Minibinder design against an Actinomycetes HEPN domain-containing protein

The target is a HEPN domain-containing protein from Actinomycetes, possibly a single domain of it.

Target sequence: MKSDLDASYDRYKSGLSTVDIPLQEDLHKYMCIRLSGYLEQLLFEAVCGFINSVSGGPAKNFALSYFRRAPNLTPEALRDLVARFGEPWASELANFLDVDQRGNSLGNLMAVRNKVAHGQGYRGGQLNVATYKKLVDDLHSWVVQRMLA

Starting binder: SEREERKRAMRELLERMAAMSADEFRAYGRENGLPDETVENFLKHRHLLSDDGGKTLDELVELAVTAQEIFGPDFNEELFVASFLPDEAARQ

All structures and binding effects here, however plausible, are computed rather than measured.

The first candidate makes F80D and F84W in binder helix 5, where F80 rests against target L23, D26 and Y30, and F84 against target D26, K29, Y30 and V116. It is predicted to bind far more weakly, with no reliable placement on the target. Putting a carboxylate beside target D26 is a likely cause, though the larger tryptophan may contribute.

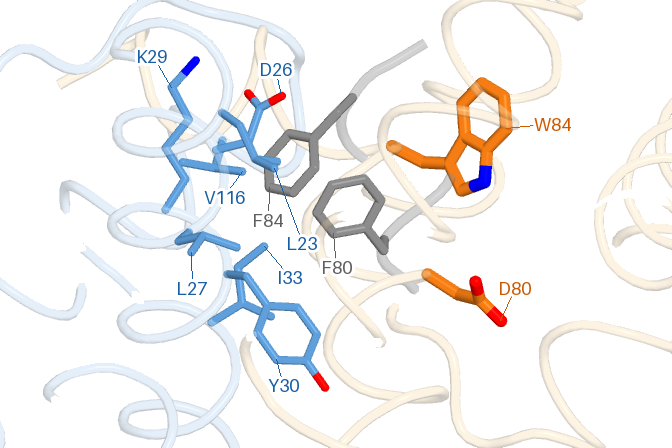
F80D and F84W overlaid on the earlier pose near target L23, D26, K29 and Y30, with old side chains gray, new ones orange and target residues blue. Dashes in these pictures mark polar contacts in a single prediction; the discussion ignores those that don't recur across predictions.

Again from the starting binder come D74S and L79F. Loop residue D74 lies near the like-charged target D4 and makes a backbone hydrogen bond to target R34, while L79 touches target Y30 and I33. The pair is predicted to be harmful. S74 only grazes target S8, F79 keeps the leucine's partners, and binder F80 loses target L23 and D26. These losses may outweigh any relief from charge repulsion.

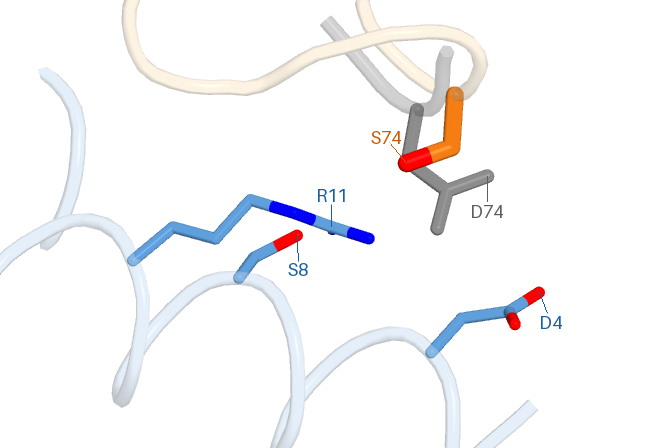
D74S beside target D4, S8 and R11.

S50E alters a helix 3 residue with no lasting target contact, and F84Y adds a hydroxyl to the ring over target K29 and Y30. Predicted binding is about unchanged, and the start remains the running best. Y84 just brushes target D26 and K29, and binder D87 loses both its salt bridge to K29 and its unfavorable approach to D26. The original contacts of F84 therefore look dispensable.

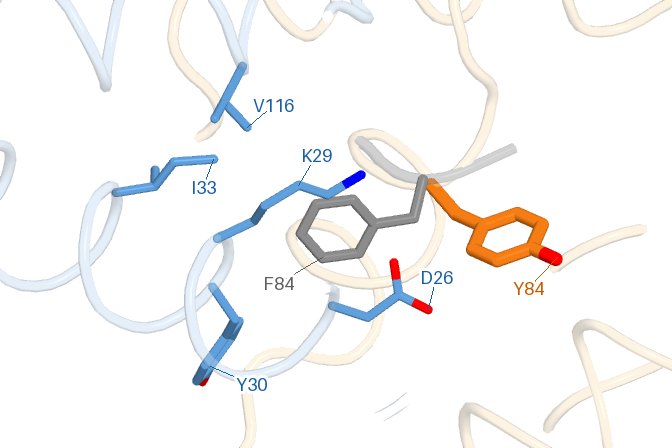
F84Y near target D26, K29, Y30 and V116.

L63A trims a helix 4 side chain touching target L23, and P86I replaces a helix 5 proline with no steady partner. This candidate is predicted to bind more tightly and becomes the running best, carrying both changes forward. A63 hardly reaches L23, but I86 meets target G119 and binder N41 gains a hydrogen bond to the backbone of target A117. Isoleucine may supply nonpolar surface and a more regular helix, although the two changes cannot be separated.

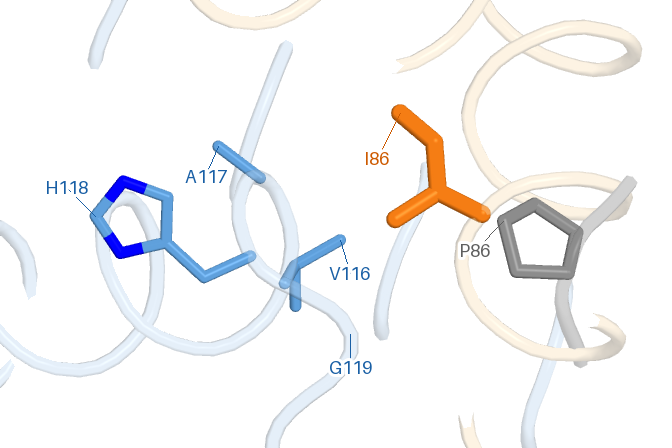
P86I near target V116, A117 and G119, with the old binder overlaid on the new pose.

F75L and N76D change binder loop residues that both touch target Y30, N76 also through a backbone hydrogen bond. Together they are predicted to destabilize the complex. The Y30 contacts survive, but binder N41 loses its bond to target A117, and binder D74 and L79 slip from target D4 and R34, respectively. A smaller side chain or an added charge may shift how the loop sits.

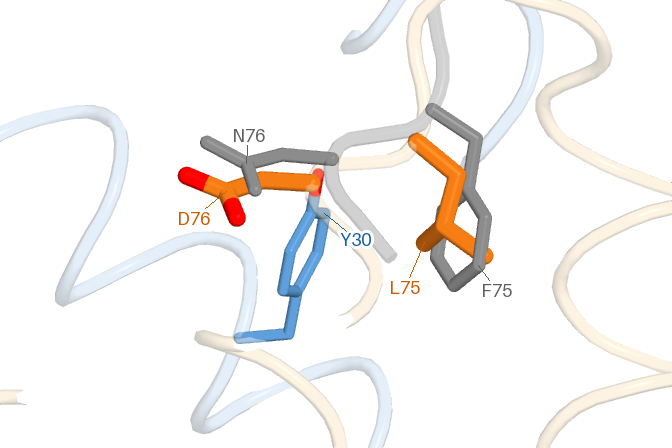
F75L and N76D around target Y30.

Next are T66R and F71L in helix 4. T66 touches target L23, while F71 nestles among target S8, Y12, L27, Y30 and M31. The combination is predicted to be harmless, with no gain to displace the running best. L71 retains Y12, L27 and Y30, and R66 keeps L23 while reaching target V19 and hydrogen bonding to target T18. Leucine may fill enough of the hydrophobic site, or the arginine may offset a loss.

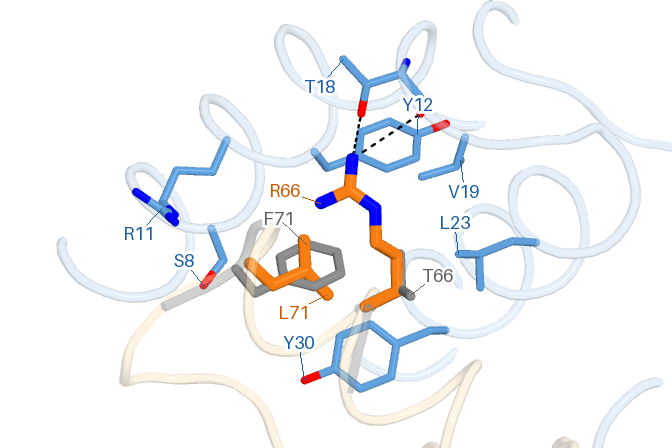
F71L and T66R among target Y12, T18, V19, L23 and Y30.

A67F enlarges a helix 4 residue that scarcely reaches target L27, and F75I replaces the loop ring against target Y30. The candidate is predicted to bind much more weakly, and no dependable pose emerges. There may be no room for a ring at 67, or the loop may accommodate a beta-branched residue poorly.

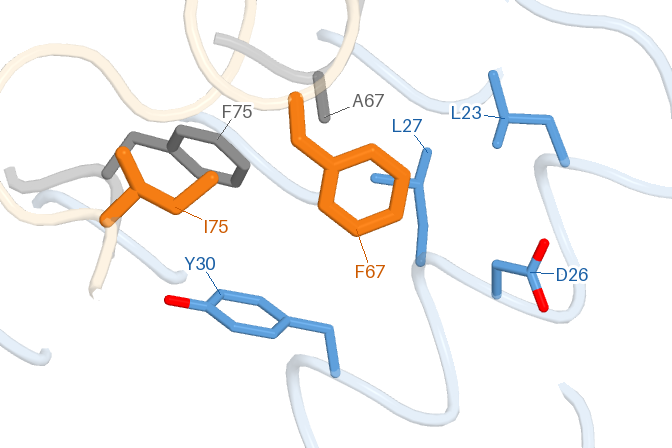
A67F and F75I near target L27 and Y30.

G72E replaces a loop glycine lightly touching target R11, and F80D removes the ring against target D26 and Y30. These changes are predicted to destabilize the complex severely, leaving its arrangement uncertain. Both F80D candidates behave this way, which suggests that aspartate suits this acidic, partly nonpolar patch poorly. Losing the flexible glycine could also matter.

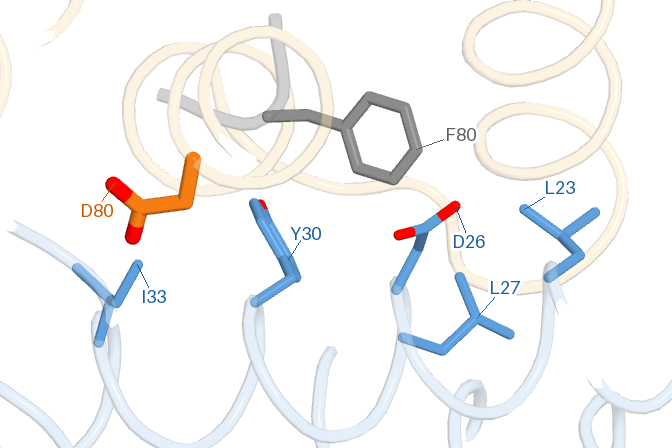
F80D overlaid on the earlier pose near target L23, D26 and Y30.

F25Y changes a helix 2 residue with no steady target contact. It comes with E37D in helix 3, where E37 forms a salt bridge with target R113 and touches target A117. The pair is predicted to be helpful, and both changes enter the running best. D37 keeps the same partners and Y25 gains none, so the contacts leave the improvement unexplained.

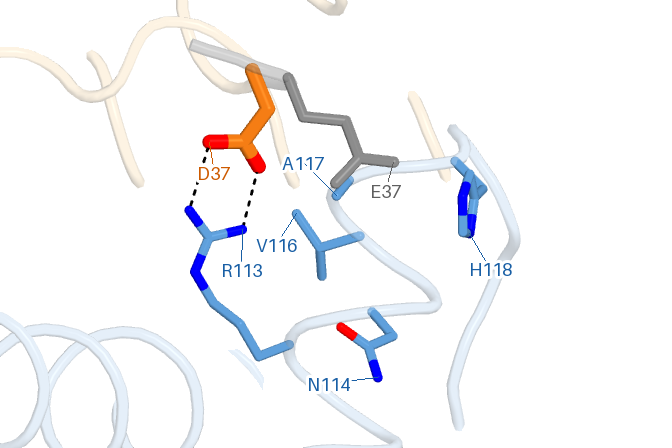
E37D beside target R113 and A117.

Another candidate combines A67F, at the edge of target L27, with F75V, at the ring touching target Y30. It is predicted to be very harmful and has no trustworthy pose. Since F75L kept the binder in place, crowding by F67 is a reasonable suspect, but A67F has appeared only alongside a beta-branched residue at 75.

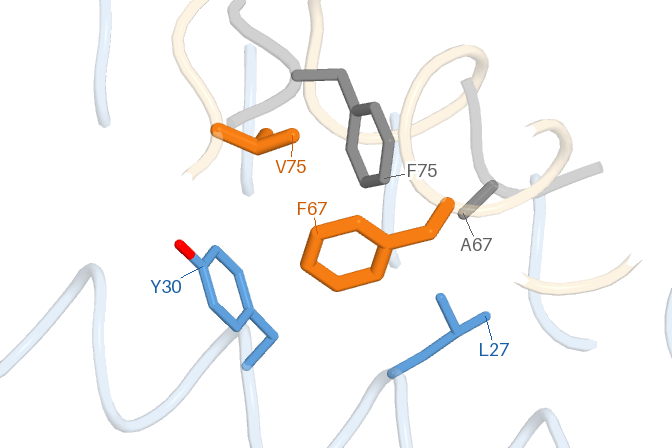
A67F and F75V beside target L27 and Y30.

N41Q lengthens a residue hydrogen bonded to the backbone of target V116, and I86T adds polarity against target V116, G119 and Q120. Predicted binding hardly moves, so neither is kept. Q41 bonds to the backbone of target A117 instead, while T86 only skims the surface. This edge seems adaptable, and the isoleucine's contacts may not be essential.

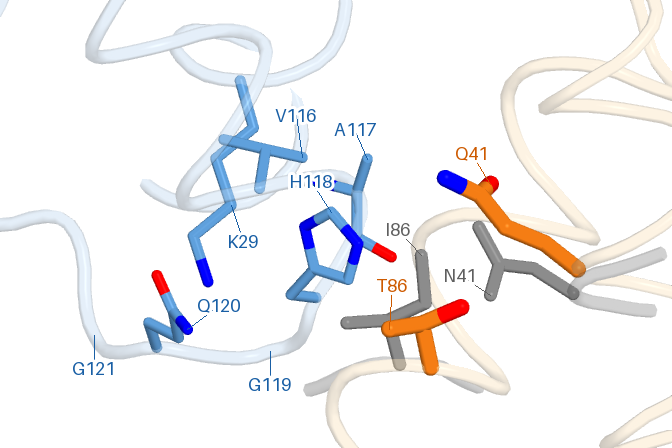
I86T and N41Q near target V116, A117, G119 and Q120.

F80L shrinks the side chain on target L23, D26 and Y30, and S83G strips a helix 5 residue that touches target K29 and makes a backbone hydrogen bond to it. The result is predicted to bind far more weakly, without a credible docked structure. Leucine may underfill the space at 80, and glycine may loosen the helix.

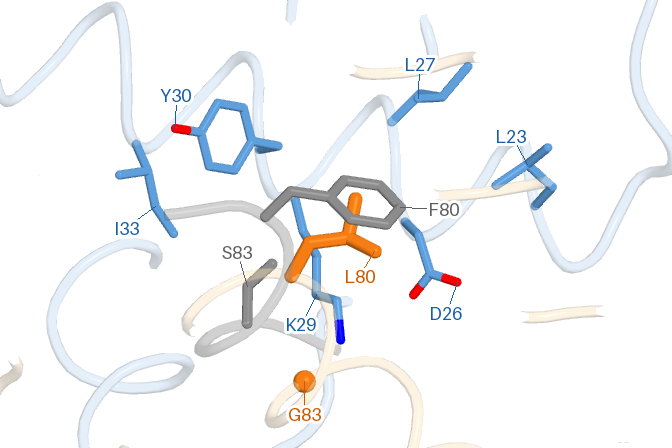
F80L and S83G near target L23, D26, K29 and Y30.

I70W enlarges a helix 4 residue lying on target G15. D87Y replaces an acid that forms a salt bridge with target K29, close to target D26. This pair is predicted to destabilize the complex greatly. W70 spreads across target R11, Y12, G15, L16, V19 and L27, and Y87 touches target E25, but the salt bridges to K29 and from binder D37 to target R113 disappear. The tryptophan may gain its contacts by pushing the binder out of register.

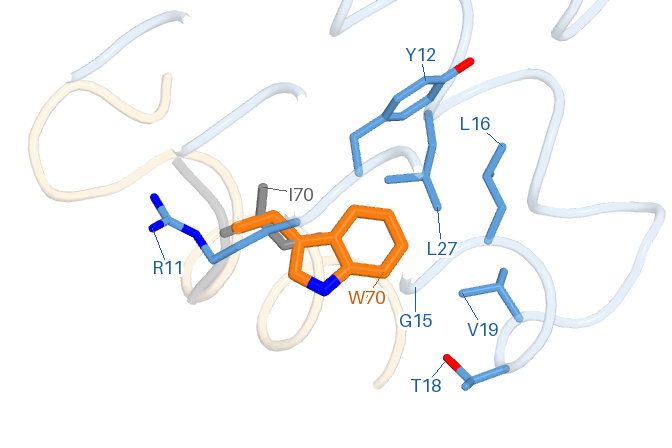
I70W among target R11, Y12, G15, L16 and V19, with the old binder overlaid on the new pose.

S83M lengthens the residue against target K29, and R91Y replaces one that by now has no steady partner. The changes are predicted to be harmless, and the running best stands. M83 touches target K29 and Y30 without the backbone hydrogen bond, while Y91 reaches target G121 and R123, bonding to the latter's backbone. The new contacts may merely balance the lost bond.

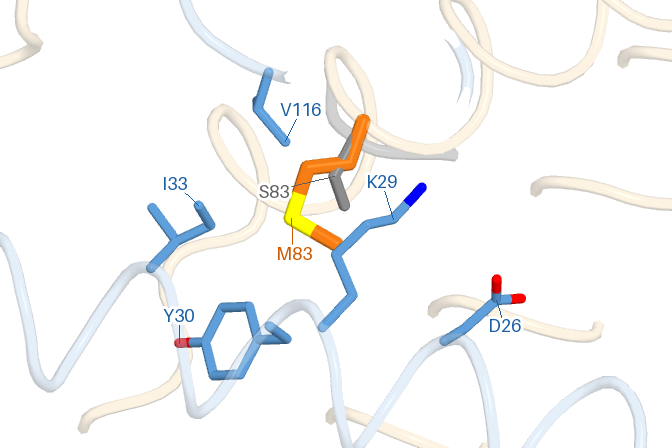
S83M near target K29 and Y30.

E69W and S83A replace binder residues that make backbone hydrogen bonds to target R11 and K29, respectively. Weaker binding is predicted. W69 has no lasting target contact, and A83 still touches K29 but loses the bond. Removing an acid near R11 may cost attraction, and alanine offers less surface than methionine to make up for the missing bond.

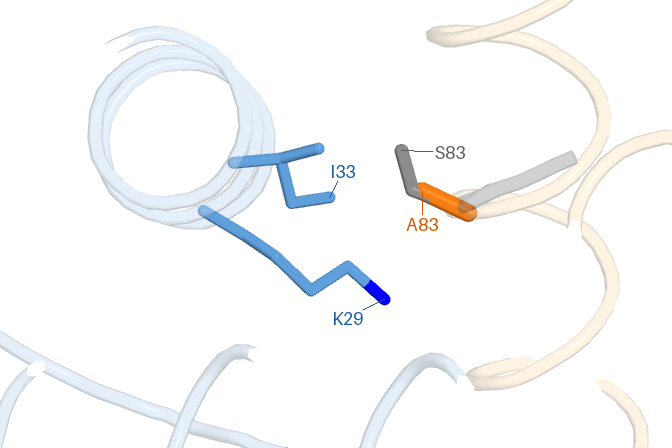
S83A beside target K29 and I33.

D37E restores the longer acid opposite target R113, and F71Q puts an amide where the ring meets target S8, Y12, Y30 and M31. The candidate is predicted to bind more weakly. E37 keeps the salt bridge, while Q71 hydrogen bonds to S8 but gives up Y12 and M31. Polar bonds probably replace hydrophobic burial poorly here, though the reversal at 37 may share the cost.

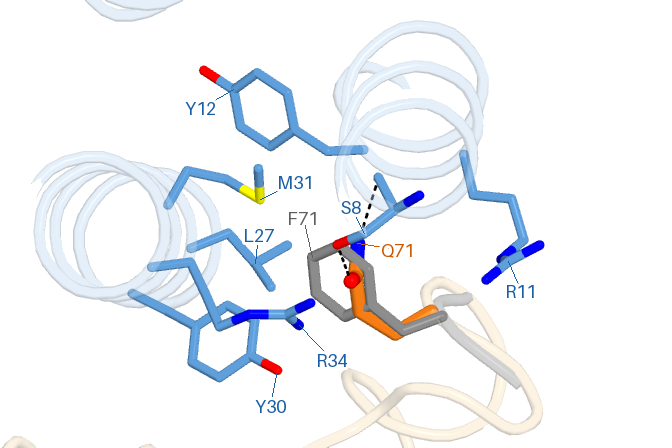
F71Q among target S8, Y12, Y30 and M31.

F71D places a charge in that same site by target Y12 and M31, and A90F enlarges a helix 5 residue with no steady contact. A large drop in binding strength is predicted. D71 hydrogen bonds to target S8 and Y30 and forms a salt bridge with target R34, and F90 touches target G121. However, the Y12 and M31 contacts vanish, as does binder D74's bond to R34. Burying a carboxylate likely costs more than its new partners repay.

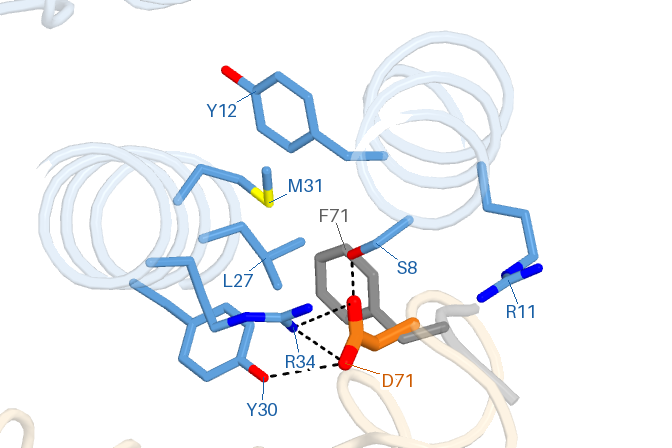
F71D among target S8, Y12, Y30, M31 and R34.

The overall best carries F25Y, E37D, L63A and P86I. It has a confidently modelled interface and is predicted to bind more tightly than the start.

Final binder: SEREERKRAMRELLERMAAMSADEYRAYGRENGLPDDTVENFLKHRHLLSDDGGKTLDELVEAAVTAQEIFGPDFNEELFVASFLIDEAARQ

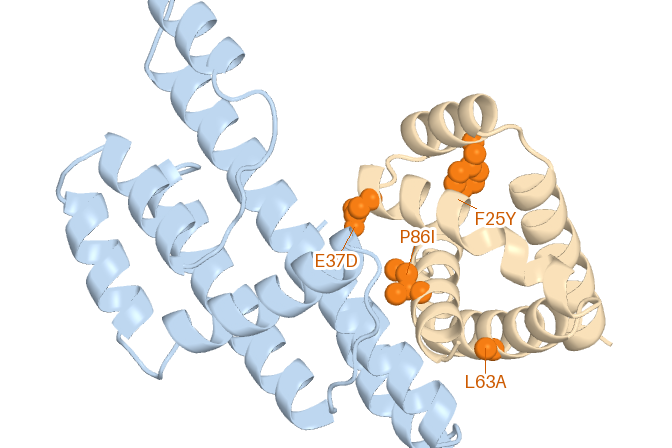
The whole final complex, with the target pale blue, the binder pale orange and side chains that differ from the start as orange spheres.

The predictions favor a nonpolar core around target Y30, supplied by binder F71, F75, L79 and F80. Position 71 suits a hydrophobic side chain that reaches target Y12, and position 80 is best left as phenylalanine, since every replacement tried comes with a large predicted loss. Around this core, the models favor an acid at binder 37 for target R113, an amide at 41 for the target backbone near V116, and retaining the hydrogen bonds from binder 69, 74, 76 and 83 and the salt bridge from D87 to target K29. Binder positions 66, 84, 86 and 91 appear more forgiving.

The predictions argue against acids at binder 71 or 80, bulky rings at 67 or 70, beta-branched residues at 75 and glycine at 83, with the caution that each was tried alongside another change. They favor preserving the fit of the core over simply adding contacts.